Student: The target is the FAD assembly factor SdhE, with this sequence: MDDGASALPPLSRLRWLCRRGMKELDVMLEAYLARAWETASQDEKQAFVRLLDRQDPELWDWLTGRTEPEERDLAHVVSRIRQPYAD

The starting design is a 91-residue minibinder: NGEEEARRRLAEEAYRIGRAFQREARRRFREKYGDKASEAARREMLEVLIQASIIMVKIKNPKKRLSIEQIRRKIRRFEELRRRVNRILNQ

Here is the predicted structure of the unmutated complex.
């Protein structure tokens, strides 16, 4: 019955989860949802949902490029979130 | 060697410029708006601060060693961001 990992939250829940209280993080995550979520692959969507489970300091370090995720699917979605801010 | 030392000093200066930029931008925004900024102004300022943070990380933790020219380009990027802050505060 349960397919284990393929269910995605509705977009309204994702918007709520993206509001974490760290303002810079909230802006980056919400902008990603607005520009990229609808056309993202299933794998990218699942990686994004898993990304939201991480603590704000680690996520911030990834999004600024101070560190990188070890998992390649997380690294990919981090690069997609960061892309509009690249110099 | 002298050229490598000059490069490291410039990178350290570039990082300090970025930190000073962010501190000053936050101070000016708070002075102008306090807690009454519109959502749009708040979002625009946060985008500027995010871009500055990413530049500072690239200065301090580059994937490849930066040339002097690349470091100078990043310093100019902070000048461009300061102009964006000025526009945000003058609207």
């Amino acid at each position: 019955m349960d397919d284990g990992a393929s269910a995605l939250p509705p977009l309204s829940r994702l918007r709520w989860l993206c509001r974490r209280g760290m303002k810079e993080l909230d802006v980056m995550l919400e902008a990603y949802l607005a520009r990229a979520w609808e056309t993202a692959s299933q794998d990218e969507k699942q990686a994004f949902v898993r990304l939201l489970d991480r603590q704000d300091p680690e996520l911030w370090d990834w999004l600024t490029g101070r560190t990188e995720p070890e998992e390649r699917d997380l690294a990919h979605v981090v690069s997609r979130i960061r892309q509009p801010y690249a110099d | 060697n002298g050229e490598e030392e000059a490069r490291r000093r410039l990178a350290e200066e570039a990082y300090r410029i970025g930190r000073a930029f962010q501190r000053e931008a936050r101070r000016r925004f708070r002075e102008k708006y306090g807690d009454k900024a519109s959502e749009a102004a708040r979002r625009e300022m946060l985008e500027v601060l995010i871009q500055a943070s990413i530049i500072m990380v690239k200065i301090k933790n580059p994937k490849k060693r930066l040339s002097i020219e690349q470091i100078r380009r990043k310093i100019r990027r902070f000048e461009e961001l300061r102009r964006r802050v000025n526009r945000i505060l003058n609207q």

How does it sit on the target?

Tutor: The structures and binding effects here are all model predictions, so experiments might show something different. The binder lays its second helix across SdhE. Along that helix, L46 rests against the target's K23, E24 and V27, and I50 against its E24, V27, M28 and Y85. Binder S53 meets target W60, binder E47, Q51 and I54 gather around target Y85, and binder I54 and V57 reach target T64. Salt bridges join binder R26 to target E24, binder K63 to target E68, and binder K58 and K74 to target D87.

Student: Is S53->M in the binder a neutral change as far as binding goes?

Tutor: No, it is predicted to be highly detrimental. The small serine on helix 2 lies against target W60, and with methionine there is no reliable bound arrangement. The likely reason is that a long side chain has too little room beside the tryptophan ring. The starting design remains the current lead.

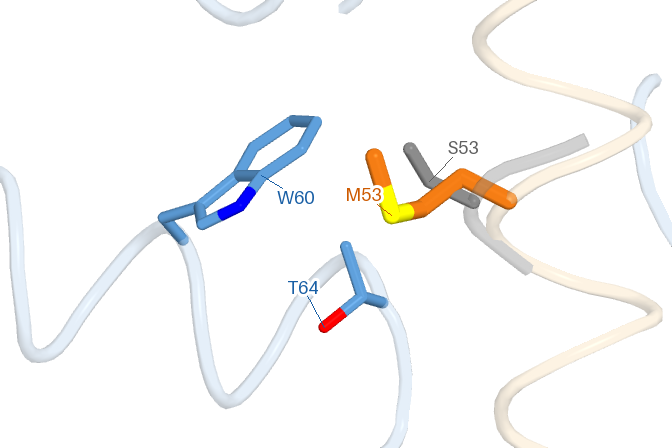
S53->M near target W60 and T64, with the old side chain in gray, the new one in orange and target residues in blue. Throughout, dashed lines are the polar contacts of just the one model drawn; a bond that most other predictions lack is treated as absent in the text.

Student: Suppose I claim that the V57->N candidate binds better than the current lead. Do you agree?

Tutor: I disagree; it is predicted to bind worse. Valine, late in helix 2, sits against target T64 and R66. Asparagine trades that packing for a hydrogen bond to the backbone of T64. An amide has to shed water to form such a bond, and the gain probably fails to cover that cost and the lost packing. Valine stays.

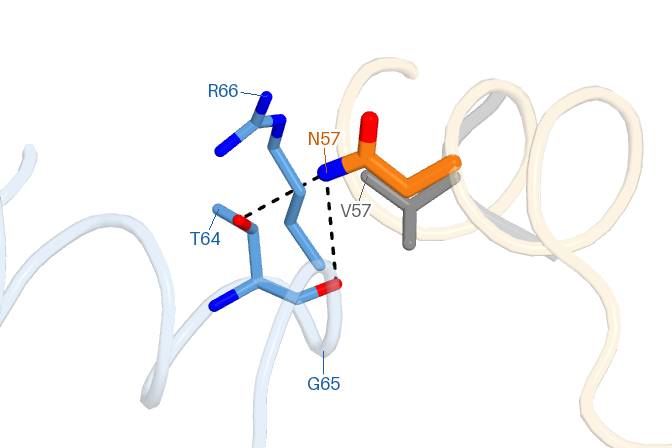
V57->N beside target T64, G65 and R66.

Student: If the binder carries R77->M, does its binding get stronger?

Tutor: Yes, it is expected to get stronger. Arginine at this helix 3 position only grazes target D87, whereas methionine settles against it. Giving up a positive charge near an aspartate may seem odd, but binder K58 and K74 already offer D87 charged partners, so close packing may be worth more here. This candidate becomes the current lead.

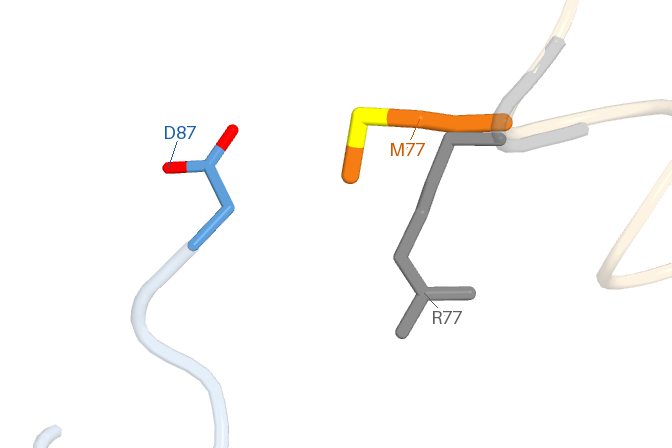
R77->M beside target D87.

Student: Can you tell me whether I50->S together with M77->R damages the interface?

Tutor: Yes, predicted binding suffers badly. I50 lies mid-helix 2, against target E24, V27, M28 and Y85, and the candidate has no dependable placement on SdhE. Serine is probably too small and polar for that largely nonpolar patch. The other substitution removes the helpful methionine at target D87, so the loss cannot be laid on serine alone. Neither is kept.

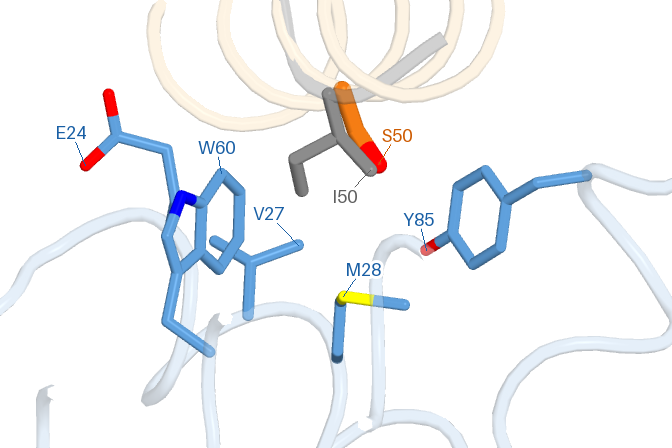
I50->S overlaid on the earlier design's pose, among target E24, V27, M28, W60 and Y85.

Student: Is I50->T on its own bad news for binding?

Tutor: Yes, computed binding falls sharply, and I50 stays. Threonine branches near the backbone as isoleucine does, but it is shorter and carries a hydroxyl. No convincing complex emerges, which suggests that the patch around target V27 and M28 needs the fuller hydrocarbon side chain.

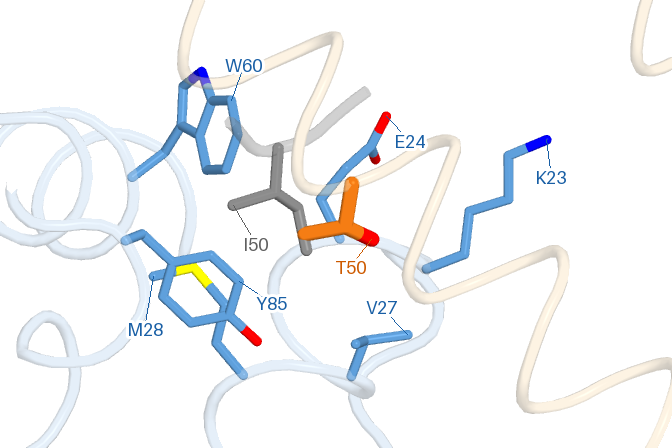
I50->T among target K23, E24, V27, M28, W60 and Y85.

Student: How should a candidate with L46->M and R73->H rank against the current lead?

Tutor: Below it in predicted binding. On helix 2, methionine touches the same target residues as leucine: K23, E24 and V27. On helix 3, R73 forms a salt bridge with target D87 in the current lead, while the shorter, mostly uncharged histidine makes no lasting contact. The lost bridge is a plausible cause, though the two effects are not separated. Both substitutions are dropped.

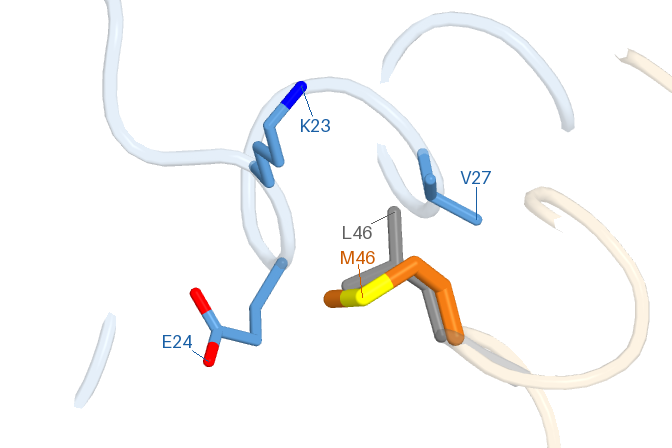
L46->M beside target K23, E24 and V27.

Student: Is L46->K combined with M77->R a neutral change?

Tutor: No, it is modelled as very detrimental. The current lead has L46 against target K23, E24 and V27 and M77 against target D87, but this candidate cannot be placed with confidence. Lysine might pair with E24, yet it also brings charge next to K23 and the nonpolar V27. That mismatch may add to the cost of losing methionine. The lead is unchanged.

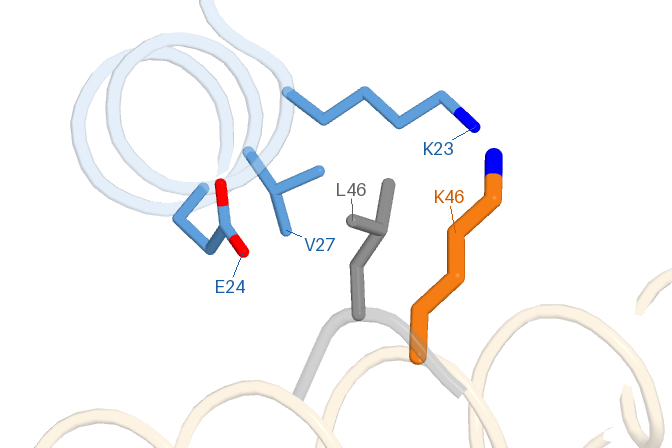
L46->K beside target K23, E24 and V27.

Student: My claim is that M56->L makes a better binder than the current lead. Agree or disagree?

Tutor: Disagree; the two are predicted to be about equal. Although position 56 is on helix 2, neither methionine nor leucine keeps in contact with SdhE. Exchanging one nonpolar side chain for another there seems to matter little, and M56 stays.

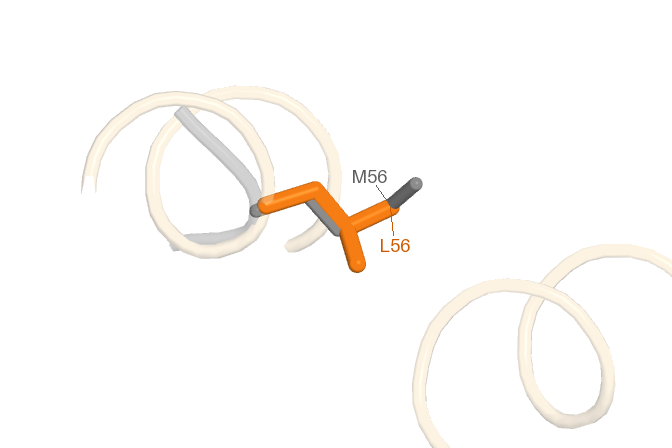
M56->L, with no target residue close enough to be drawn.

Student: With I50->Y, would the binder hold the target more tightly?

Tutor: No, binding is expected to weaken greatly instead. Isoleucine fits among target E24, V27, M28 and Y85, while tyrosine leaves the binder without a credible docking position. Its ring is probably too bulky. Since smaller polar residues also fare poorly, the site appears to select for both shape and nonpolar character. I50 is retained.

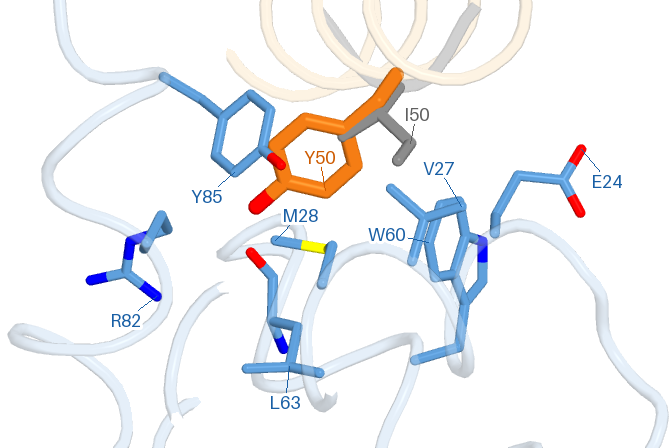
I50->Y overlaid on the earlier design's pose, with target residues including V27, M28, W60 and Y85.

Student: Could you say whether L46->R harms the interface?

Tutor: Yes, modelled binding suffers severely, so leucine stays. Its packing against target K23, E24 and V27 gives way to an uncertain complex. This time the substitution comes alone, which strengthens the inference that a long, positive side chain is unwelcome beside K23 and V27.

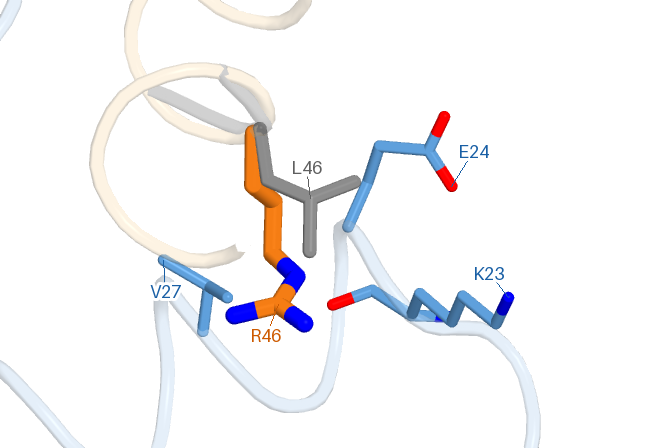
L46->R overlaid on the earlier design's pose, beside target K23, E24 and V27.

Student: Plainly put, is Q51->F bad news for binding?

Tutor: Yes, predicted binding suffers. In the current lead, this helix 2 glutamine only brushes target Y85. Phenylalanine does pack against the tyrosine, but binder E47 loses its own contact with it. The rigid ring may gain its place at a neighbour's expense, and the substitution is not kept.

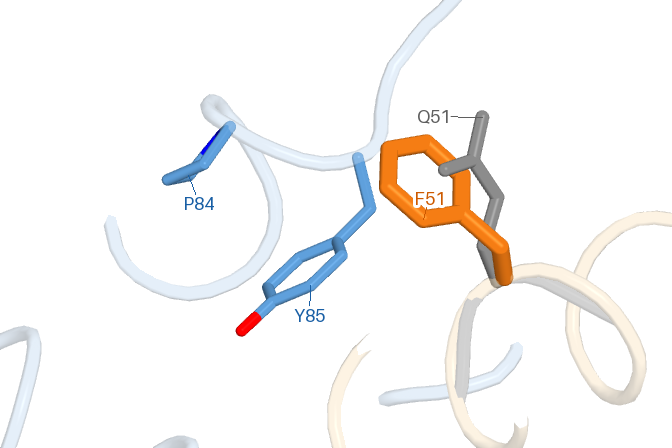
Q51->F near target P84 and Y85.

Student: Where does a candidate with F21->L and Q51->I rank against the current lead?

Tutor: Above it in computed binding. Isoleucine packs against target Y85, and binder I54 gains a contact with target R82. Position 21, on helix 1, has no steady contact before or after. That points toward isoleucine, but an indirect effect of leucine cannot be excluded. Binder E47 again leaves Y85, so that loss alone seems a poor explanation for the phenylalanine result. Both substitutions join M77 in the current lead.

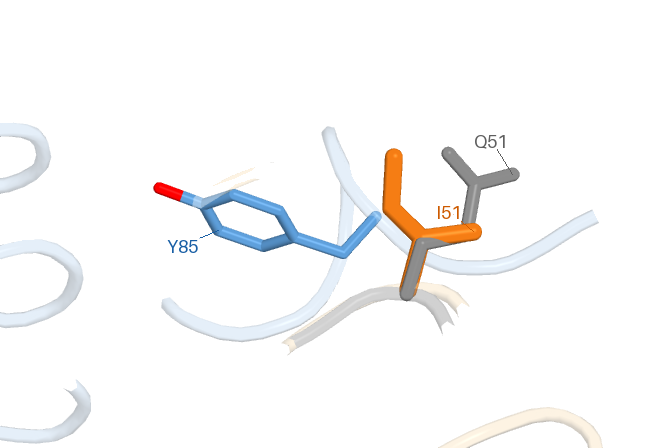
Q51->I beside target Y85.

Student: Is it neutral for binding to make I51->Q along with E69->A?

Tutor: No, the prediction is that it's detrimental. Glutamine still lies against target Y85, and binder E47 now touches target V27 and Y85, hydrogen bonding to the latter. However, binder I54 loses target R82, and binder R73 and M77 both lose target D87. Position 69, on helix 3, has no stable contact with either side chain. The binder may shift to a less favorable seating, and either substitution could contribute. Neither is carried forward.

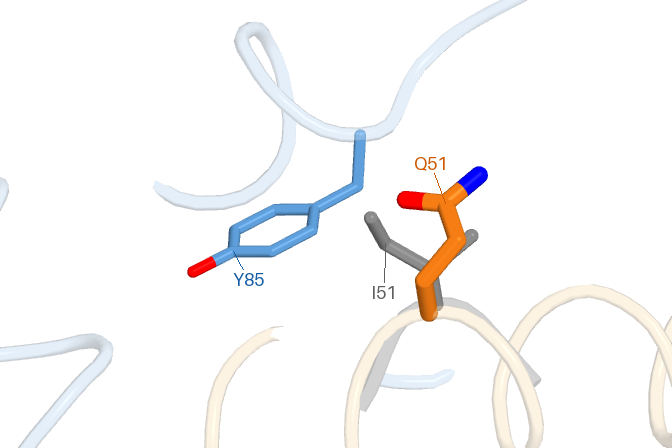
I51->Q beside target Y85.

Student: Say I claim that I50->T, now made in this current lead, improves binding. Do you agree?

Tutor: I disagree; it is again predicted to bind far worse. Isoleucine still spans target E24, V27, M28 and Y85, and threonine again yields no trustworthy complex. The changes at binder positions 21 and 51 apparently cannot compensate, so I50 remains.

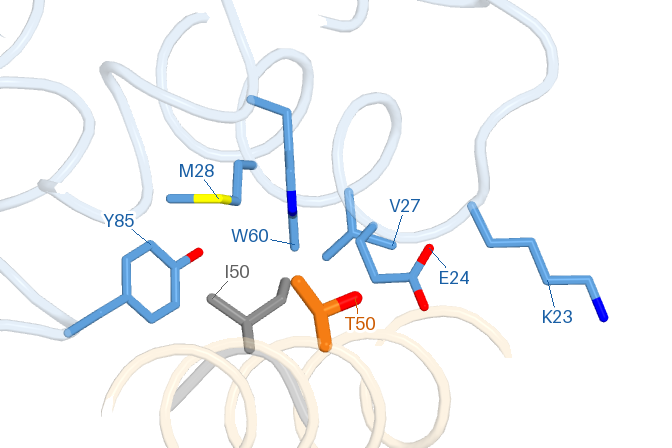
I50->T with target K23, E24, V27, M28, W60 and Y85 around it.

Student: If the binder carries both R42->L and I54->K, does binding strengthen?

Tutor: No, it is expected to become much weaker. Both positions are on helix 2. R42 has no persistent target contact in the current lead, whereas I54 nestles among target T64, R82 and Y85. The candidate has no well-defined binding position. Lysine plausibly disrupts that packing and puts a positive charge near R82, although its effect is not isolated. Both substitutions are set aside.

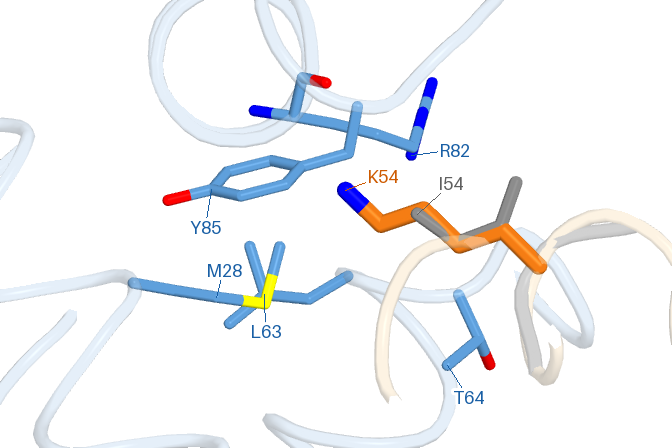
I54->K overlaid on the earlier design's pose, among target M28, L63, T64, R82 and Y85.

Student: Can you tell me whether S53->H damages the interface?

Tutor: Yes, computed binding suffers greatly, and serine stays. Histidine keeps the contact with target W60, adds one with T64 and hydrogen bonds to R66, while binder I54 loses target R82. Those contacts do not readily explain so large a drop. Taken with the methionine result, it suggests that a larger residue here keeps helix 2 from seating closely.

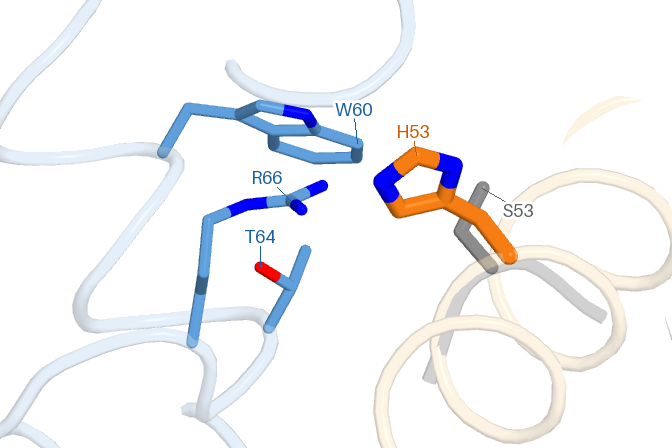
S53->H near target W60, T64 and R66.

Student: Which design comes out best overall?

Tutor: The one carrying F21->L, Q51->I and R77->M. It is predicted to bind far better than the starting design, and its interface is modelled with confidence. Its sequence is: NGEEEARRRLAEEAYRIGRALQREARRRFREKYGDKASEAARREMLEVLIIASIIMVKIKNPKKRLSIEQIRRKIRMFEELRRRVNRILNQ

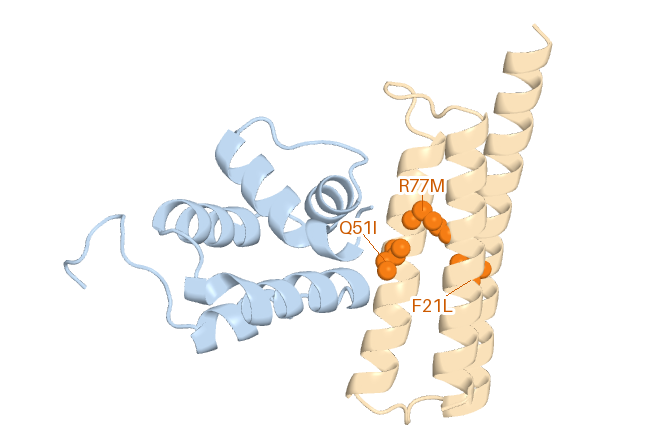
The whole final complex, with the target in pale blue, the binder in pale orange and the side chains that differ from the start as orange spheres.

Student: So what does SdhE want from a binder?

Tutor: The predictions favor a helix with a closely fitted, aliphatic face. On the binder, that means leucine at 46 against target K23, E24 and V27, isoleucine at 50 among target E24, V27, M28 and Y85, isoleucine at 54 by target T64, R82 and Y85, and valine at 57 along target T64, G65 and R66. They favor a small serine at 53 opposite target W60, and isoleucine at 51 against target Y85, at least when paired with binder L21.

Around that face, the favored design pairs binder R26 with target E24, and surrounds target D87 with the positive charges of binder K58, R73 and K74, plus packing from M77. The predictions argue against small polar residues or tyrosine at 50, bulk at 53, phenylalanine at 51, asparagine at 57, and positive charge at 46 and probably at 54. They also suggest that an extra hydrogen bond is a poor trade when it disturbs close packing.